Editing a nanobody against a Desulfuromonas flagellar operon protein

The nanobody covers a largely hydrophobic patch on a flagellar operon protein from Desulfuromonas, formed by beta strands and bordered by loops and a stretch of helix. Every structure and effect described here is a prediction from a structural model, plausible but untested by experiment.

Target sequence: MATPAVRHAAKDVGTIRFSAHSRQRMLKRGVQFSAGQLARIEEALITLQHKGSRTSVVMVDGAALVVSVPQATVVTVVDQAGLRDQVFTNIDSAVFA

Starting binder: QVQLQESGGGLVQAGDSLRLSCAASGRFDRVNFMGWFRQAPGKEREFVAASDYRGYYADSVKGRFTISRNNAKNTVYLQMNSLKPEDTAVYYCVAFILTYNPETGQRSLPVYWGQGTQVTVSS

Backbone model:
């Protein structure tokens, strides 16, 4: 039996923001994340914060988010089609959400 | 240079099992995670499963497919049980591999794809 209070406290610590750039790319590409996907992304952010990561790739259901971990901010989004020829630079870690 | 080599595809009947393998070879620091996507004729490539320290699965394969990993061999396995005609596709291995260039001091995370292995499930 899960308690809502424990989940809410973890989400508040790891609440994620989207940069203006990432929001513009999401609009142009028709990318949206469900509440469930956002919860998984925020749990991954908590893990990355605990590990001291700086700039990470977070995979969620085939899409890739480039995340600035200290600022808890998605700085860009790459959809599944964009992954074919993708190289991420200046990344210190990658995780799956 | 990193290469991914899939194996284990084939033609089977509905209800059968197959085990796919994908090995990463070449020069790299570490493999961050490995996984599988698939593409059926006329459809977009879709996520199937991925592994780091645990397994992640698309809803359509949960309970039927199991991903596992041998880190010493940089190899990922996909055990596919209770196969259905809808599982017919080319299965692509994917890997995210942290790469360090000692001449420039830069890190990168290229995404590598295998050439694919065909899985065909007849009814």
């Amino acid at each position: 039996m899960a308690t809502p209070a424990v989940r809410h406290a973890a989400k508040d610590v790891g609440t994620i923001r989207f940069s203006a750039h990432s929001r513009q790319r999401m609009l142009k590409r028709g990318v949206q994340f469900s509440a469930g996907q956002l919860a998984r992304i925020e749990e991954a952010l908590i893990t990355l914060q605990h590990k001291g990561s700086r700039t990470s790739v977070v995979m969620v259901d085939g899409a890739a988010l480039v995340v600035s971990v200290p600022q808890a901010t998605v700085v860009t989004v790459v959809d599944q089609a964009g992954l074919r020829d993708q190289v991420f630079t200046n990344i210190d870690s990658a995780v799956f959400a | 240079q990193v290469q991914l080599q899939e194996s284990g595809g084939g033609l089977v009947q509905a209800g059968d099992s197959l085990r796919l393998s994908c090995a990463a070879s070449g020069r790299f620091d570490r493999v961050n995670f490995m996984g599988w996507f698939r593409q059926a004729p006329g459809k977009e490539r879709e996520f199937v499963a991925a592994s780091d320290y645990r397994g992640y699965y698309a809803d359509s394969v949960k309970g039927r497919f199991t991903i596992s990993r041998n880190n010493a061999k940089n190899t990922v396995y996909l055990q596919m049980n209770s196969l259905k005609p809808e599982d017919t596709a080319v299965y692509y291995c994917v890997a995210f591999i942290l790469t360090y260039n000692p001449e420039t001091g830069q890190r990168s995370l290229p995404v590598y794809w295998g050439q694919g292995t065909q899985v065909t499930v007849s009814s």

Residues are numbered sequentially along each chain, not by an antibody scheme, and both chains have a Phe96. At the start, the binder's CDR1 and CDR2 loops lie over the strand carrying target Ala94 to Phe96, CDR3 runs alongside target Gln86 to Asn90, and framework residues reach target Asp61, Gly62, Leu83 and Arg84. All edits are to the binder, and each variant is made from and compared with the best design so far.

1. Q: What does Y56R+L109Q do?
A: It is predicted to bind far worse. Binder Tyr56 in CDR2 rests against target Phe96 and Ala97, while Leu109 in CDR3 sits among target Val57, Phe88 and Ala94. Polar replacements probably suit these greasy surfaces poorly. The variant cannot be placed reliably on the target, so its new contacts are unknown, and the starting design stays.

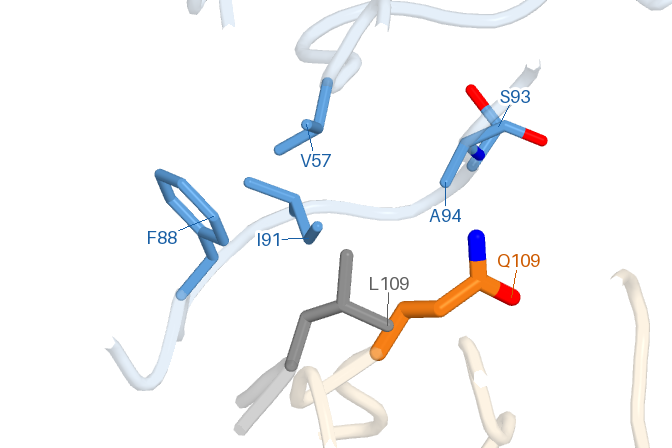
L109Q is shown with the old side chain in gray, the new one in orange, and target residues including Val57, Phe88 and Ala94 in blue. Throughout, dashed lines are the polar contacts of just the one model drawn; a bond that most other predictions lack is treated as absent in the text.

2. Q: How does A50L+F96G fare?
A: It brings a large predicted loss. The small Ala50 in CDR2 meets target Phe96, and the binder's own Phe96 in CDR3 meets target Met59. Leucine may crowd the first site, while glycine removes the ring from the second. No dependable complex emerges to separate these explanations.

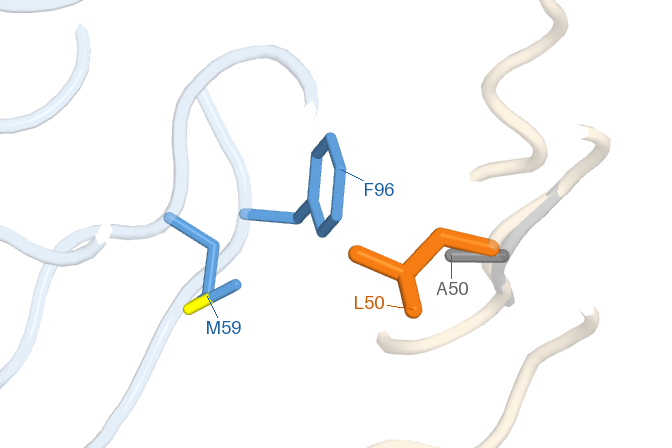
A50L is overlaid on the earlier design's pose, beside target Met59 and Phe96.

3. Q: What follows from F33W+Y56G+L109F?
A: These edits are expected to reduce affinity sharply, and the binding geometry becomes uncertain. Phe33 in CDR1 spans target Met59, Ala94, Val95 and Phe96. Enlarging both it and binder Leu109 may overfill the interface, while glycine at binder position 56 gives up a ring that covered target Phe96.

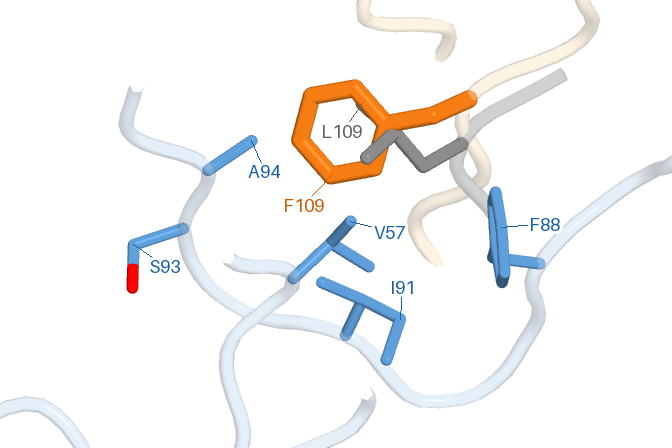
L109F appears among target Val57, Phe88, Ile91 and Ala94.

4. Q: What is the effect of L98R+S108F+P110D?
A: The set is predicted to be very harmful. In CDR3, Leu98 grazes target Ile91 and Asp92, Ser108 skims target Val87 to Thr89, and Pro110 leans on target Val87. Two charges arriving near hydrophobic side chains could be costly, though the variant has no trustworthy placement to confirm this.

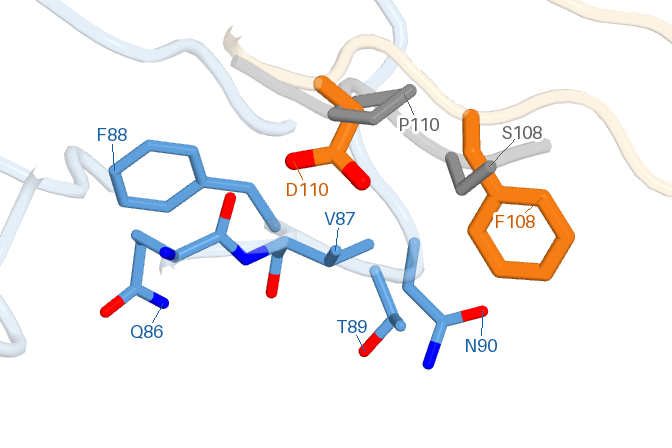
S108F+P110D is superimposed on the earlier design's pose, along target Gln86 to Asn90.

5. Q: How does N32T+F96Y+R107I compare?
A: Predicted binding is much worse, with no settled orientation. Binder Asn32 in CDR1 only brushes target Ala94, and Arg107 in CDR3 forms a backbone hydrogen bond with target Asn90, which isoleucine could in principle keep. The hydroxyl of binder Tyr96 may sit badly near target Met59, but the contacts do not single out a cause.

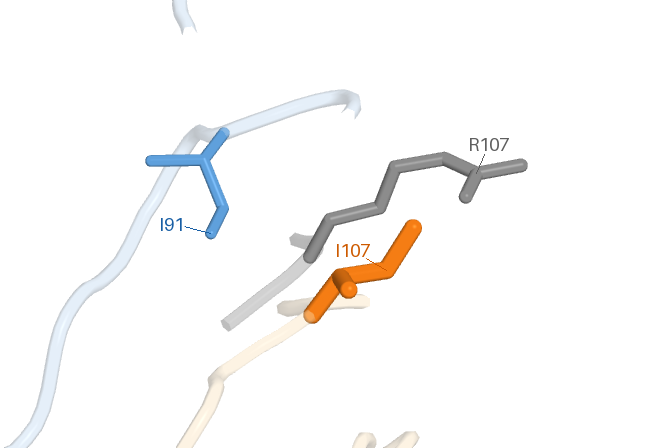
R107I is shown next to target Ile91.

6. Q: What happens with F33L+L109Y+P110S?
A: A large loss is predicted, and the new contacts cannot be read. The binder gives up its ring over target Met59 and Val95, brings a bulky phenol toward target Val57 and Phe88, and trades proline for serine beside target Val87. Each could spoil the hydrophobic fit.

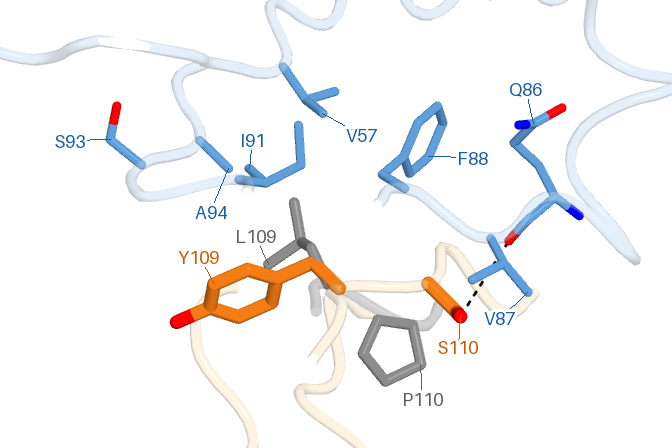
L109Y+P110S is drawn with target Val57, Val87, Phe88 and Ile91.

7. Q: What comes of F33W+A50G?
A: The pair is predicted to bind worse. Binder Phe33 and Ala50 both touch target Phe96, and here one grows while the other shrinks. The space freed by glycine apparently does not make up for the change in ring shape, although the modelled arrangement is too uncertain to show why.

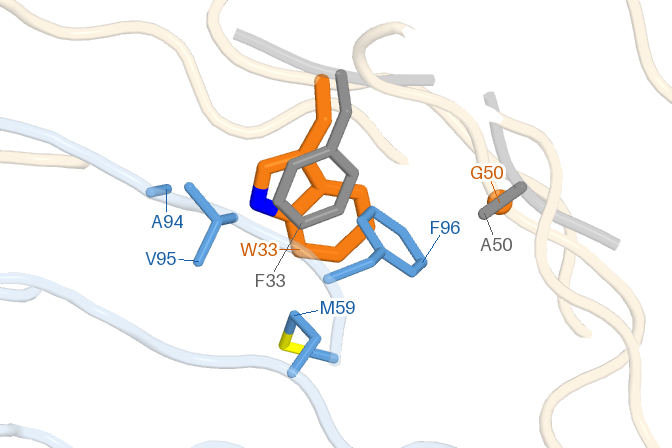
F33W+A50G is seen against target Met59, Ala94, Val95 and Phe96.

8. Q: How does F33Y+L109I turn out?
A: It is expected to reduce affinity. Tyrosine adds only a hydroxyl near the target's hydrophobic strands, and isoleucine merely moves a branch point beside target Phe88. Even these conservative edits leave the binder without a clear docking position, suggesting that at least one site is sensitive to small changes.

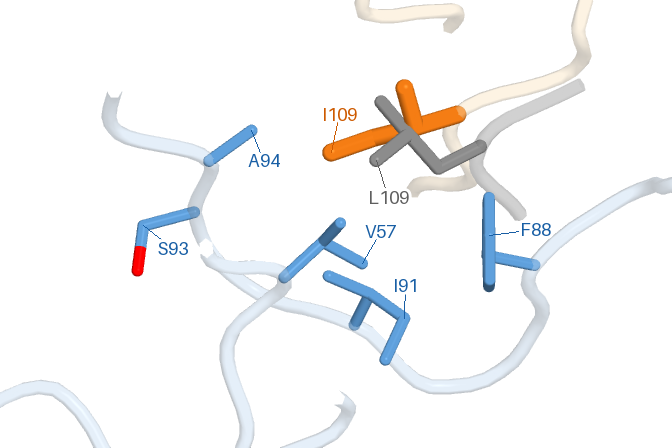
L109I is shown with target Val57, Phe88, Ile91 and Ala94.

9. Q: What does Y56W+L98Q do?
A: It is predicted to be strongly harmful. Tryptophan may be too large for the place binder Tyr56 holds by target Phe96 and Ala97, and glutamine puts an amide where binder Leu98 lightly met target Ile91. With no reliable structure, either edit could be responsible.

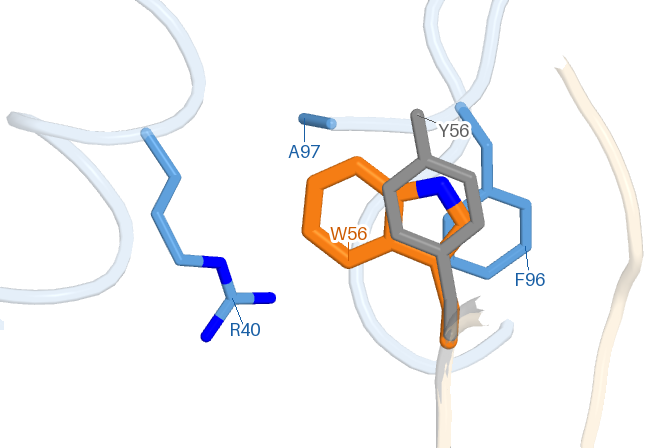
Y56W is laid over the earlier design's pose, near target Arg40, Phe96 and Ala97.

10. Q: What is the result of D52M+F96D?
A: The result is a steep predicted loss and an unresolved interface. Asp52 in CDR2 had only glancing contact with target Phe96. The likelier problem is aspartate at binder position 96, since burying a charge against target Met59 means stripping away its water without offering a partner.

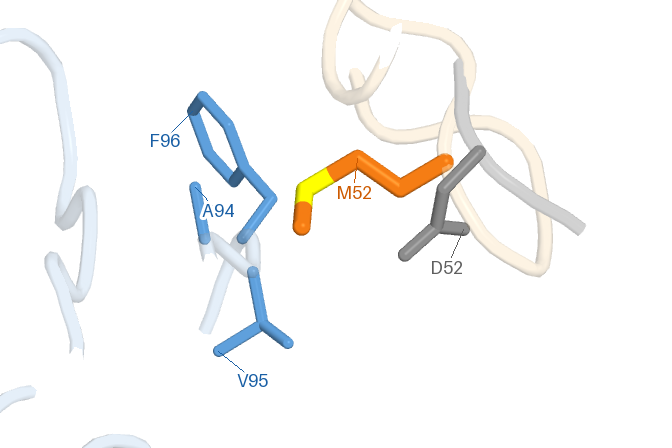
D52M is placed on the earlier design's pose, beside target Ala94, Val95 and Phe96.

11. Q: How does Y56K+S108N+L109F fare?
A: It is predicted to bind far worse and finds no convincing fit. Lysine replaces a ring on target Phe96 with a flexible, charged chain, and phenylalanine may crowd target Val57 and Phe88. Any effect of binder Asn108, at a site of faint contact with the target loop, cannot be separated from theirs.

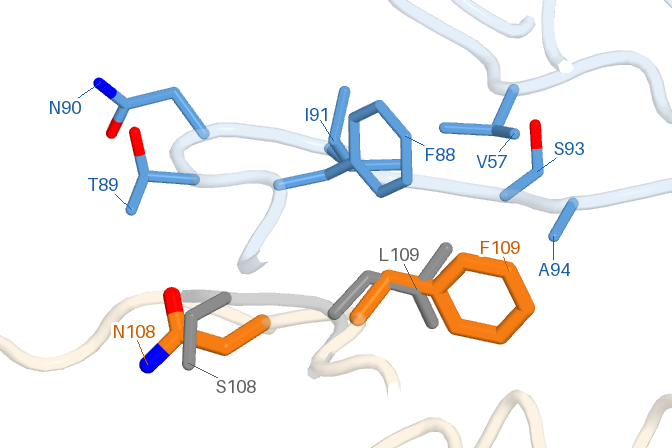
S108N+L109F appears with target Val57, Phe88, Thr89 and Asn90.

12. Q: What follows from F33D+L109Q?
A: Affinity is expected to fall greatly. Binder Phe33 and Leu109 together cover much of the hydrophobic patch, from target Val57 and Phe88 across to Met59 and Phe96. Making both polar probably removes much of the reward for burying that surface, and no credible bound arrangement remains.

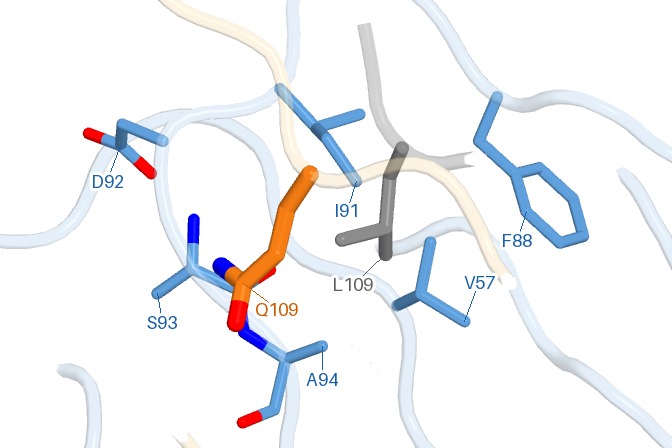
L109Q is drawn among target Val57, Phe88, Ile91 and Ala94.

13. Q: What happens with D52Y+Y56I+F96E?
A: This is a large predicted loss, with the new contacts undetermined. Near target Phe96, the binder gains a ring at position 52 and loses one at 56. Glutamate meanwhile brings a charge toward target Met59, plausibly the same mismatch as aspartate. The starting design is still the best so far.

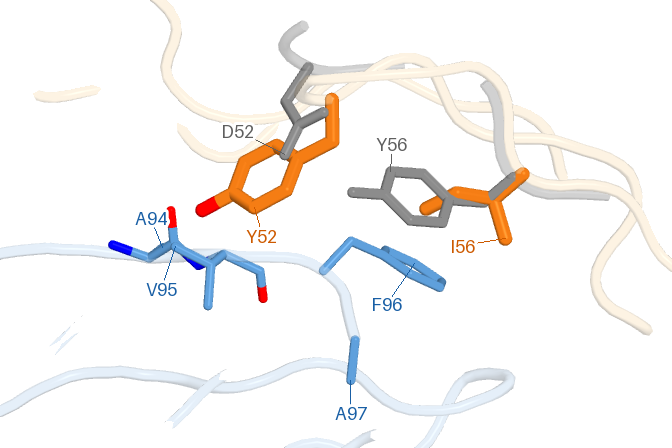
D52Y+Y56I is overlaid on the earlier design's pose, along target Ala94 to Ala97.

14. Q: What is the effect of N32I+Y56H+E103V?
A: It is expected to enhance affinity, and all three edits are carried forward. Binder Ile32 settles against target Ala94, which asparagine hardly reached. Binder His56 keeps a ring on target Phe96 but lets go of Ala97, and binder Phe33 loses target Val95. Position 103 in CDR3 has no lasting contact before or after. The added hydrophobic contact at position 32 may explain the gain, but it is not tested alone.

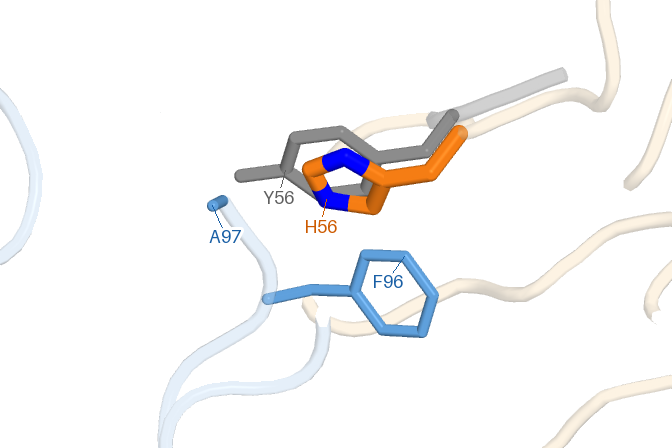
Y56H is shown beside target Phe96 and Ala97.

15. Q: How does I32S+A50S+L109Y compare?
A: It is predicted to bind much worse, and its position on the target is unclear. The serines put hydroxyls where nonpolar side chains met target Ala94 and Phe96. Binder Leu109, which now touches target Ile91 as well as Val57, Phe88 and Ala94, occupies a hollow that may be too tight for tyrosine.

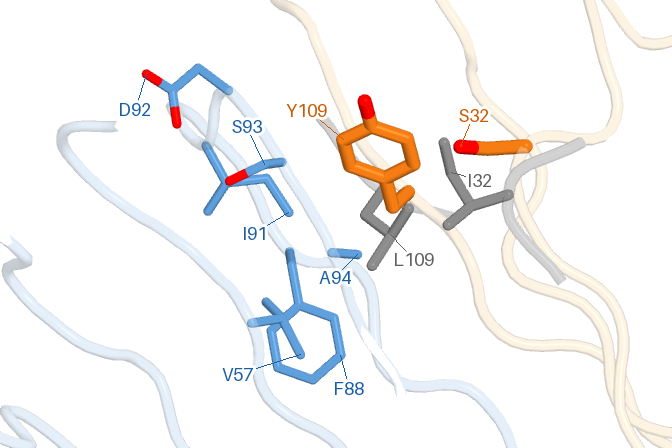
I32S+L109Y appears with target Val57, Phe88, Ile91 and Ala94.

16. Q: What comes of L98V+L109G?
A: The pair is predicted to be very harmful. In the best design so far, binder Leu98 lies against target Ile91 and Asp92. Shortening it and deleting the side chain of binder Leu109 would probably leave a gap around target Ile91, though no well-defined complex shows this.

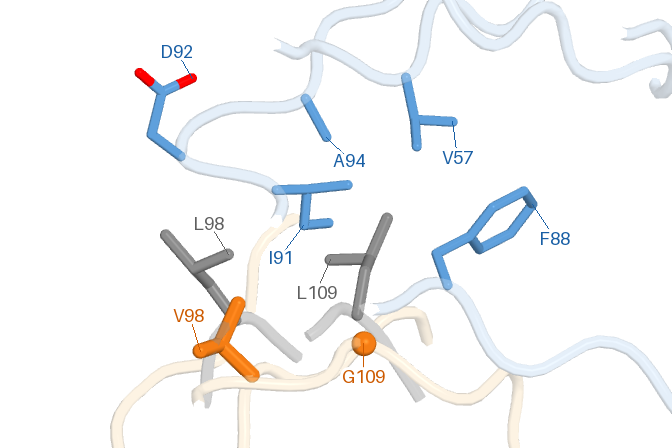
L98V+L109G is seen with target Val57, Phe88, Ile91 and Asp92.

17. Q: What does S108N+P110Y do?
A: It gives a large predicted gain and becomes the best design so far. Where serine only skimmed the loop, binder Asn108 presses against target Thr89 and hydrogen bonds to the backbone of target Asn90. Binder Tyr110 keeps the contact with target Val87, perhaps covering it more broadly than proline. Either edit may contribute. S108N also appears in variant 11, where its companions may have masked a benefit.

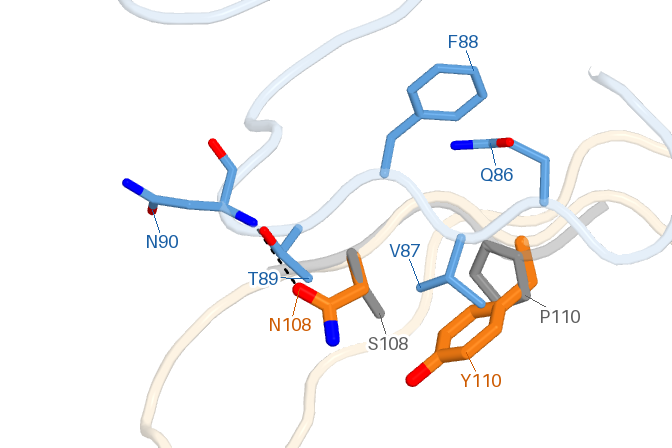
S108N+P110Y is drawn along target Gln86 to Asn90.

18. Q: How does D29G+I97V turn out?
A: It is predicted to be helpful, and both edits are kept. Neither position 29 in CDR1 nor position 97 in CDR3 touches the target consistently, before or after. Elsewhere, binder Arg45 comes to lie against target Arg84 despite their like charges. The contacts do not explain the gain, which might reflect a change in loop shape.

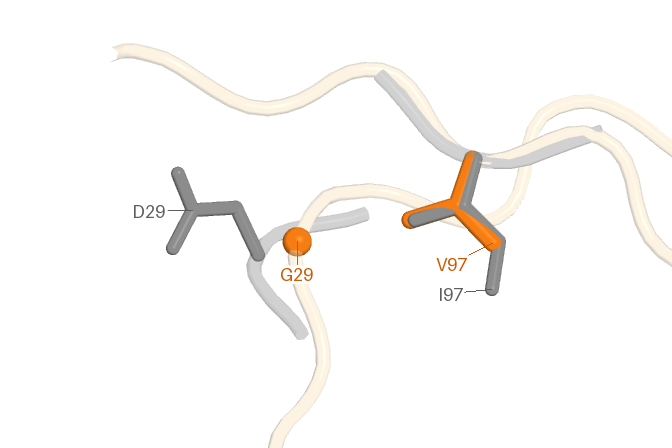
D29G+I97V is shown with no target residue near enough to draw.

19. Q: What is the result of F96L+L109R?
A: It is expected to reduce affinity severely, so neither edit is kept. Binder Phe96 now bridges target Met59 and Leu83, a span leucine may not fill. Arginine brings length and charge to the hydrophobic hollow around target Val57 and Phe88, a probable mismatch, though the variant's binding mode is uncertain.

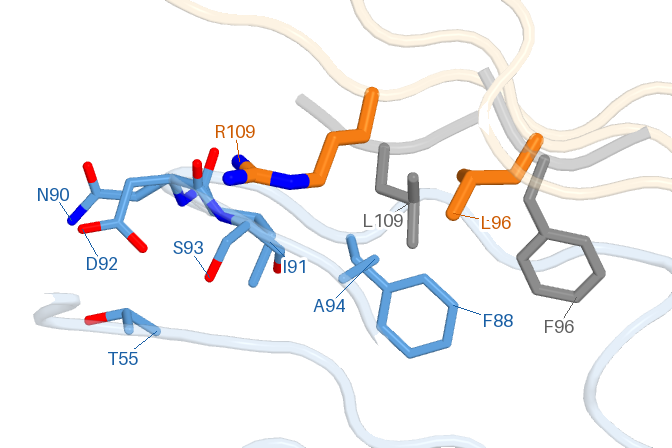
F96L+L109R is superimposed on the earlier design's pose, near target Thr55, Phe88, Ile91 and Ala94.

The best design overall is variant 18, which carries D29G+N32I+Y56H+I97V+E103V+S108N+P110Y and is predicted to bind far better than the start.

Final binder: QVQLQESGGGLVQAGDSLRLSCAASGRFGRVIFMGWFRQAPGKEREFVAASDYRGHYADSVKGRFTISRNNAKNTVYLQMNSLKPEDTAVYYCVAFVLTYNPVTGQRNLYVYWGQGTQVTVSS

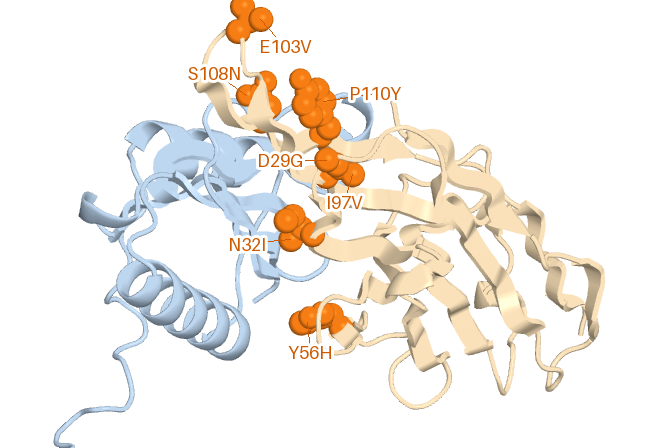
The final complex has the target in pale blue and the binder in pale orange, with side chains that differ from the start as orange spheres.

The predictions favor a binder that covers the target's hydrophobic strands with closely fitted nonpolar side chains. Binder Leu109 fills the hollow of target Val57, Phe88, Ile91 and Ala94, flanked by binder Ile32 and Leu98. Binder Phe33 and Phe96 cover target Met59, while binder Phe33, Phe47, a small Ala50 and a modest ring at position 56 surround target Phe96. Framework Phe37 and Trp113 extend the cover to target Leu83.

Along the target loop from Val87 to Ile91, the predictions favor backbone hydrogen bonds from binder Arg107 and Leu109, together with an amide at binder position 108 and an aromatic ring at 110.

They disfavor charged or polar replacements at binder positions 33, 96 and 109, and changes of size or shape there or at position 50. Every variant that alters one of these four is predicted to bind worse, though edits always come in groups, so the preference at any single position remains an inference.